How does a protein grip a surface that offers so little to hold? This site on CcmA, a cell shape determination protein from Pseudomonadota, is made of loops and short stretches of strand, rich in glycine and dotted with methionine, valine and threonine. Glycine leaves backbone exposed, so a binder must combine shallow nonpolar packing with well-placed polar groups. Every structure and change in binding here is computed, and none is measured in the lab.

The target sequence, possibly one domain of the protein, is: MESHGGKIEGPFAVDRDLTIHGMVAGQATVRSGCRLVLRGTVTSDLVIEPGAYAAVHGMVNGTVINQGGHVEIHGMVGAVVDTAPSSRTVIAHGAVITRRT

Our starting point is a 77-residue minibinder: MSKLYKELKKELFKIAKKQMLSEEMIDELLRKAVNPEEKEEGVRGLRIFLKQAKDFGGISEEEAEKYLKMLEDLANQ

The two are predicted to dock like this:
């Protein structure tokens, strides 16, 4: 899996399988059929297209918007919104959702 | 609000601004950290925030340790 360690100006599309150790300054979108492992930070929203996968071990300051993919939250996010019946969001033990309720 | 709460909030807001992150997230985490029912989550979230800030060069390791100590002191009030 390809790895990125630096700063990326958003909006940024994850259009291949990718591990991000650095920062996306803005929104990130995981395209259908692609897999993201986030160990760094997305400073705004993380959007998951139908049929995409994301594992969040780092931080999403904004909202994880799951439009029909599979998302695992292990780190910290601002909020989670599932927008489709096919959305599969798993909130792991010890995850932090800052705007929960 | 205690003096420690105000002081830590001020420093964490400065870090968030430098990292292009919202003050709202910090404010919410601090509220959790001083609420007995949400303390573990609040402290855990702030530890994650400080680690990310340190890893991306927004603060030094020494600064991160200082803020973590302030957080521990705040959470034990």

It meets the target mainly through the loop after its first helix and through helices 2 and 3. Each round makes replacements in the current lead, the best design so far.

Round one combines Q19I, L21K and R44A. Q19, in helix 1, grazes the target's M23 and T43, while L21, in the loop, rests on T43, M59 and N61. R44, in helix 3, lies against the target's V96 and G94, hydrogen bonding to the latter's backbone. The variant scores far below the start, with no reliable binding pose. Putting charge on a partly nonpolar patch or removing the arginine could each be responsible.

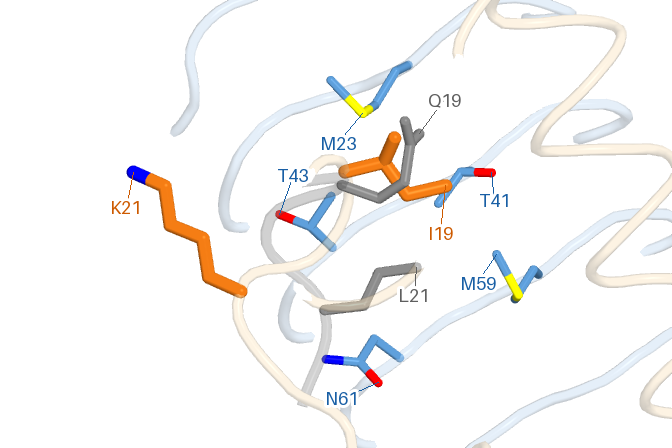
L21K and Q19I near the target's M23, T43, M59 and N61, with old side chains gray, new ones orange and target residues blue. Each close-up shows one of several predicted models, with close polar atoms joined by dashes; some don't hold up in repeat predictions, and the text doesn't count them.

Round two makes a single replacement, I48N, where helix 3 leans on the target's M76. The predicted loss is large, and no dependable pose emerges. A polar amide is probably a poor partner for methionine, and asparagine may also weaken the helix.

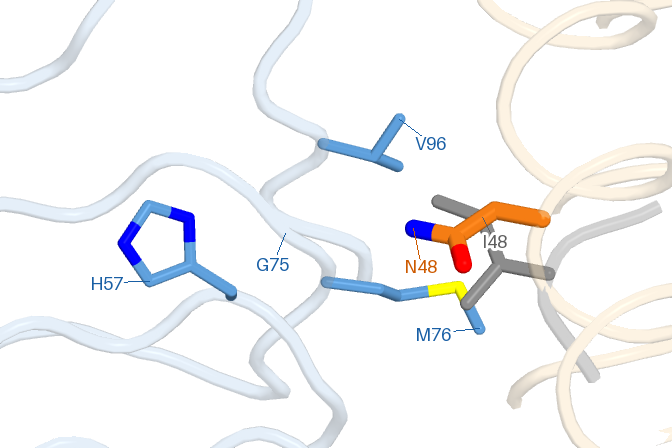
I48N beside the target's G75, M76 and V96.

Round three brings M25W, L29I and K32E to helix 2. All three original residues touch the target's T98; M25 also reaches M59 and N61, and L29 reaches M76. This design underperforms badly in silico and cannot be placed with confidence. The bulky indole, the shifted branch point and the charge reversal are all plausible causes.

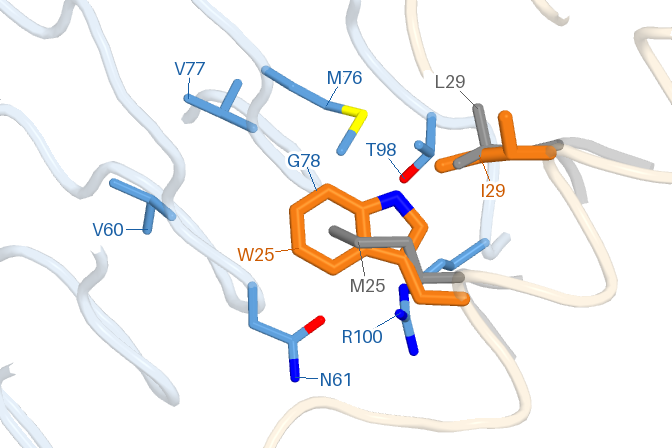
M25W and L29I near the target's N61, M76 and T98.

Round four tests L21F alone, replacing the leucine that covers the target's T43, M59 and N61. The result is about level with the start. The phenylalanine keeps M59 and trades the other two for T41, which suggests some latitude in nonpolar shape here. We keep the starting design.

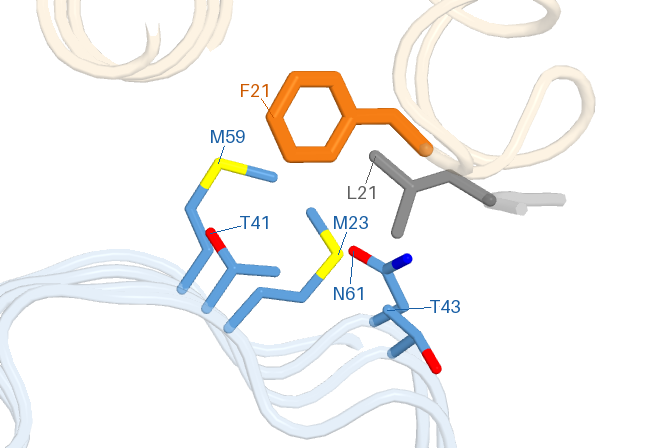
L21F among the target's T41, T43, M59 and N61.

In round five we have M20V, F49W and Q52H. The loop's M20 sits on the target's A25, and F49, in helix 3, brushes M59 and M76. Its neighbor Q52 contacts the target's G40 and M59 and hydrogen bonds to T41 and the R39 backbone. Together they score below the start. Tryptophan rests more fully on both methionines, but histidine drops the R39 bond, valine only skims T43, and the binder's L21 loses its contacts. The loop's weaker hold may outweigh the added packing.

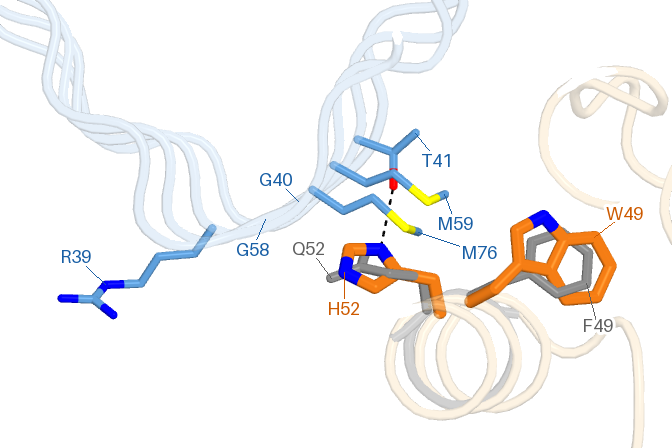
Q52H and F49W near the target's R39, T41, M59 and M76.

Round six pairs E24Q and E28H in helix 2 with G45I in helix 3. E24 is marginally in touch with the target's R99, E28 lies on T98, and G45 just meets M76 and V96. We get a large predicted loss and no trustworthy pose. Isoleucine may not fit where glycine was, though removing acids near the target's arginines could matter too.

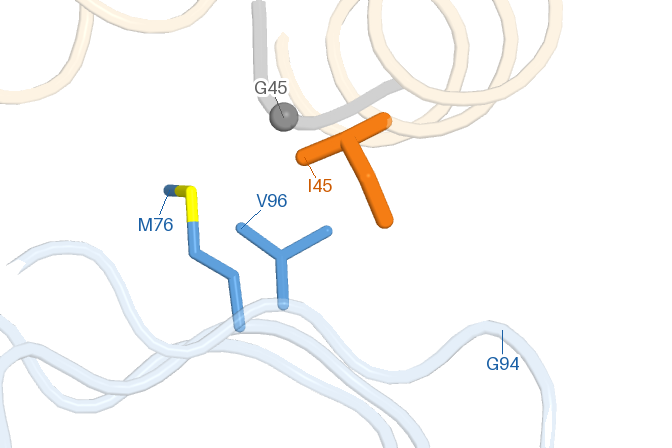
G45I facing the target's M76, G94 and V96.

Round seven introduces E24D, K32H and F56N. E24 grazes the target's R99, K32 touches T98, and F56, in helix 3, spreads over H21, G22, G40 and T41. The prediction is essentially unchanged, so the start remains the current lead. Neither D24 nor H32 holds a steady contact, and N56 settles on the target's M23. Apparently those three original side chains are dispensable at this stage.

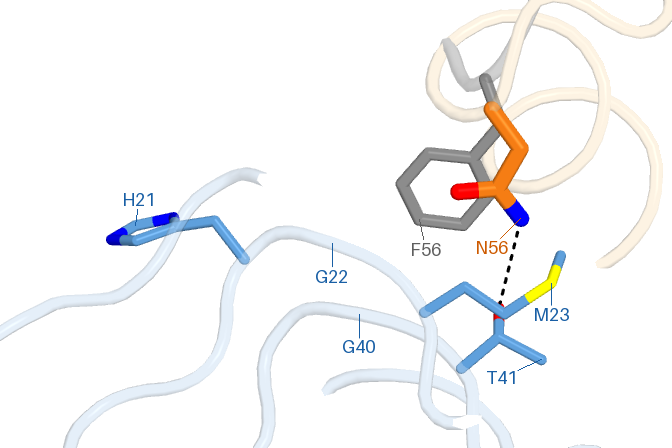
F56N near the target's H21, G22, M23 and T41.

Round eight takes L21F, E24G and R44A, changing the residues that meet the target at M59, at R99, and at G94 and V96, respectively. It scores far below the current lead, without a credible pose. L21F is tolerated alone, so suspicion falls on a helix-loosening glycine or on R44A, which also appears in round one.

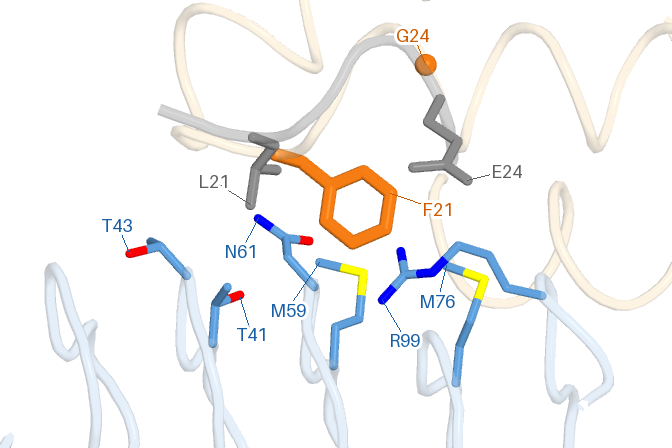
L21F and E24G near the target's T43, M59, N61 and R99.

Round nine consists of Q19G, E28D and G45H. Q19 lightly meets the target's M23 and T43, E28 rests on T98, and G45 sits just off M76 and V96. Again the predicted loss is large and the pose unresolved. Both enlargements of G45 accompany such losses, consistent with crowding, but both also come with a change to E28.

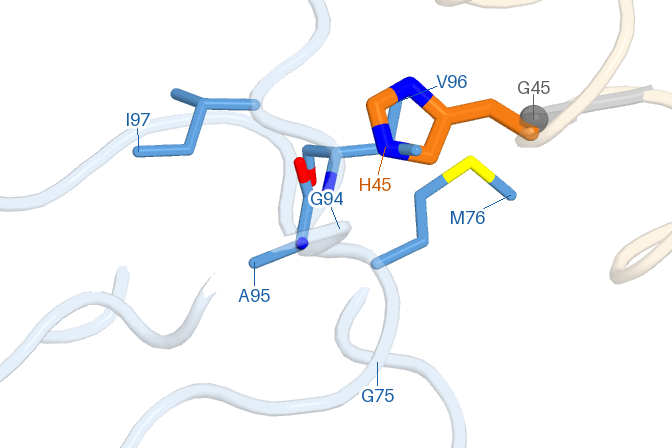
G45H, with the variant laid onto the earlier design's pose, near the target's M76, G94 and V96.

Round ten changes only K32R, at the helix 2 lysine that touches the target's T98. It outperforms the start by a wide margin in silico and becomes the current lead. Arginine keeps that contact and hydrogen bonds to the backbone of the target's I97 and T98, while the binder's E28 gains a salt bridge to R100. The guanidinium group's several donors probably suit this exposed backbone well enough to offset the like charge of R100 nearby.

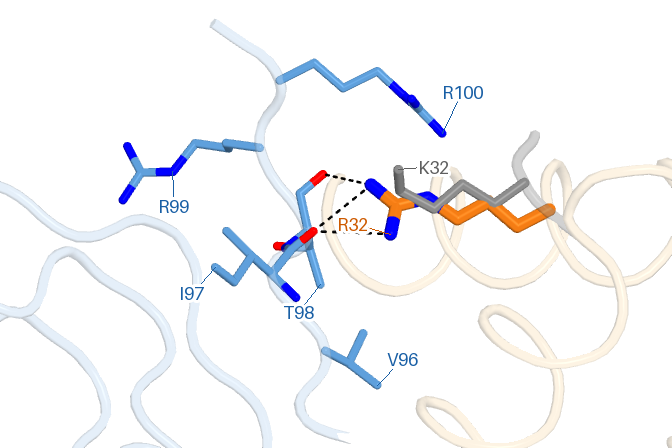
K32R alongside the target's I97, T98 and R100.

Round eleven is E38P, in the loop before helix 3, where the glutamate forms a salt bridge with the target's R100. The design falls far below the current lead in silico. Proline makes no steady contact, and the binder's M25 and E41 slip off N61 and V96, respectively. The missing charge is a likely cause, although proline may also reshape the loop.

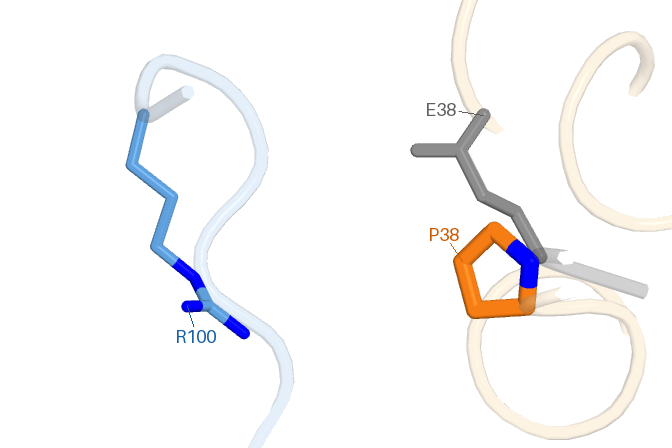
E38P and the target's R100.

Round twelve combines L21I, D27E and Q52P. L21 covers the target's T43, M59 and N61, and D27, in helix 2, has no lasting contact. Q52 meets the target's G40 and M59 and bonds to R39 and T41. This is a predicted gain, and all three carry forward. Isoleucine retains M59 and N61, the binder's M20 picks up T43, and E27 stays clear. Proline keeps only M59, so the glutamine's hydrogen bonds appear unnecessary. The contacts do not readily explain the gain.

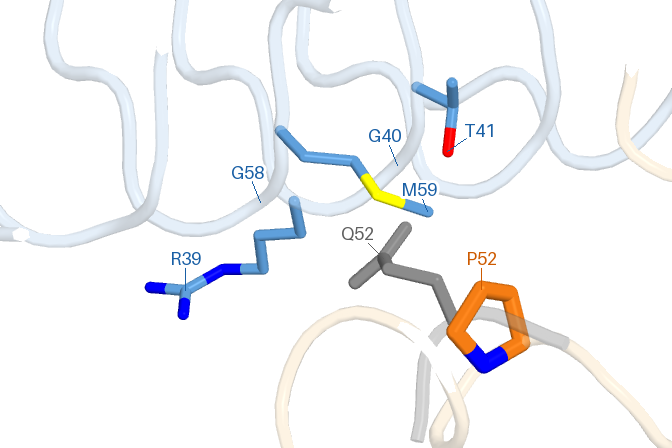
Q52P near the target's R39, G40, T41 and M59.

Round thirteen applies I21M, R31K and F56H. I21 rests on the target's M59 and N61, R31 in helix 2 sits near the like-charged R100, and F56 now covers G22 and M23. The variant underperforms heavily in silico. Methionine adds T41, lysine has no steady partner, and histidine barely reaches the target's G5 and H21. Lost ring packing might contribute, but F56N was tolerated in round seven, so the cause is uncertain.

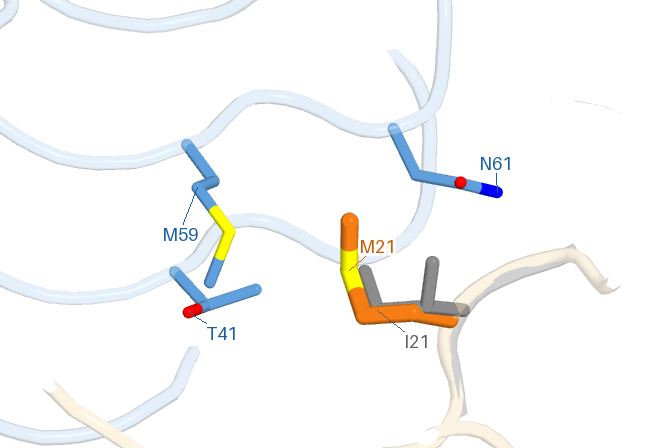
I21M against the target's T41, M59 and N61.

Round fourteen joins Q19M, R31K and A33V. Q19 skims the target's M23, T43 and M59, R31 is close to R100, and A33, in helix 2, has no steady target contact. The design scores above the current lead and takes its place. M19 now lies against the target's M23, K31 and V33 hold no steady contact, and the binder's E28 presses against R100. Methionine packing and reduced repulsion could both help, although R31K also features in the previous round's loss.

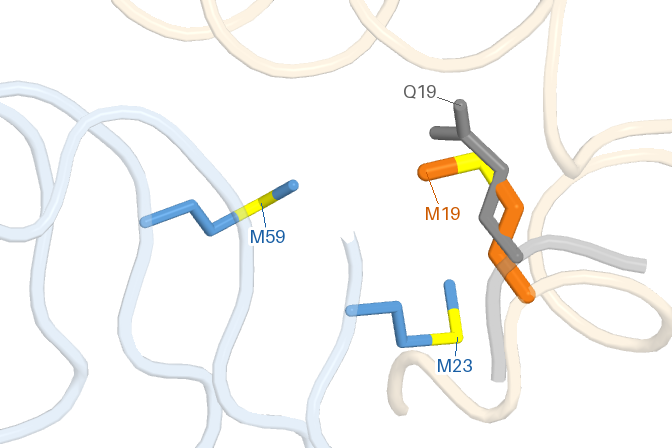
Q19M near the target's M23 and M59.

Round fifteen tries R32L, replacing the arginine that bonds to the target's I97 and T98 backbone near R100. The outcome is a predicted loss. Leucine finds no steady contact, and the binder's E28 loses its salt bridge to R100. With no side-chain donors, leucine presumably cannot hold this stretch as arginine does.

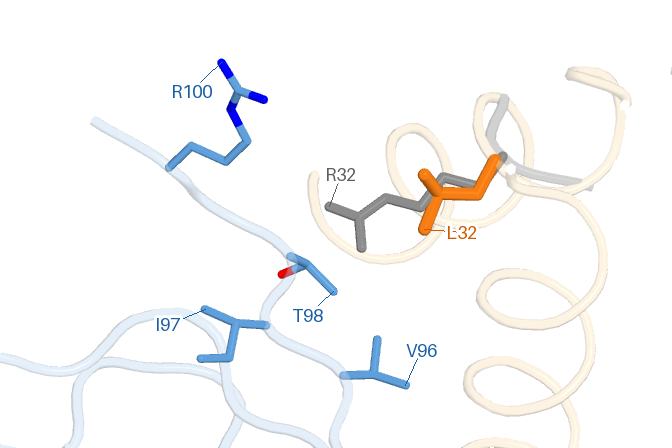
R32L near the target's I97, T98 and R100.

Round sixteen brings M20L, I21F and E40P. M20 touches the target's A25 and T43, I21 touches M59 and N61, and E40, in helix 3, has no stable partner on the target. It scores far below the current lead. Leucine keeps only T43, phenylalanine extends to T41 and T43, and proline stays out of contact. The binder's S22 loses its hydrogen bonds to N61, and M25 leaves M76. A displaced loop may be the cost, though proline could also disturb the helix.

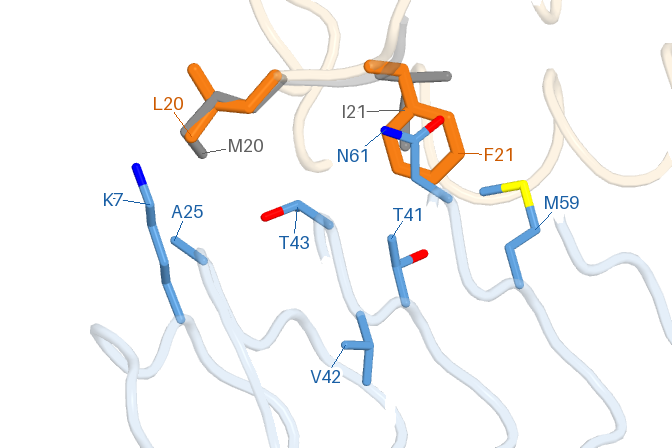
I21F and M20L near the target's A25, T43, M59 and N61.

The best design overall comes from round fourteen and carries Q19M, L21I, D27E, R31K, K32R, A33V and Q52P. It scores far above the start, with a confidently predicted interface.

Its sequence is: MSKLYKELKKELFKIAKKMMISEEMIEELLKRVVNPEEKEEGVRGLRIFLKPAKDFGGISEEEAEKYLKMLEDLANQ

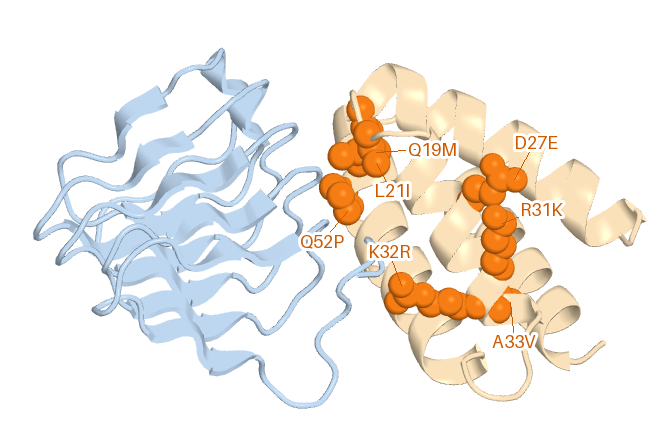
The whole final complex, with the target pale blue, the binder pale orange and side chains that differ from the start as orange spheres.

So what does this target want? The predictions favor arginine at binder position 32, bonding to the target's I97 and T98 backbone, with glutamates at 28 and 38 pairing with R100. They favor a nonpolar side chain at binder position 48 against the target's M76. In the best model, the binder's M25, L29 and F49 extend that packing over M76, T98 and M59, while M19, M20 and I21 cover M23, A25, T43 and M59. The binder's S22 and R44 hydrogen bond to the target's N61 and G94.

The single replacements argue against asparagine at binder position 48, proline at 38 and leucine at 32. More tentatively, since the evidence comes from combined changes, the predictions favor keeping M20 and R44, leaving G45 small and avoiding charge at 21.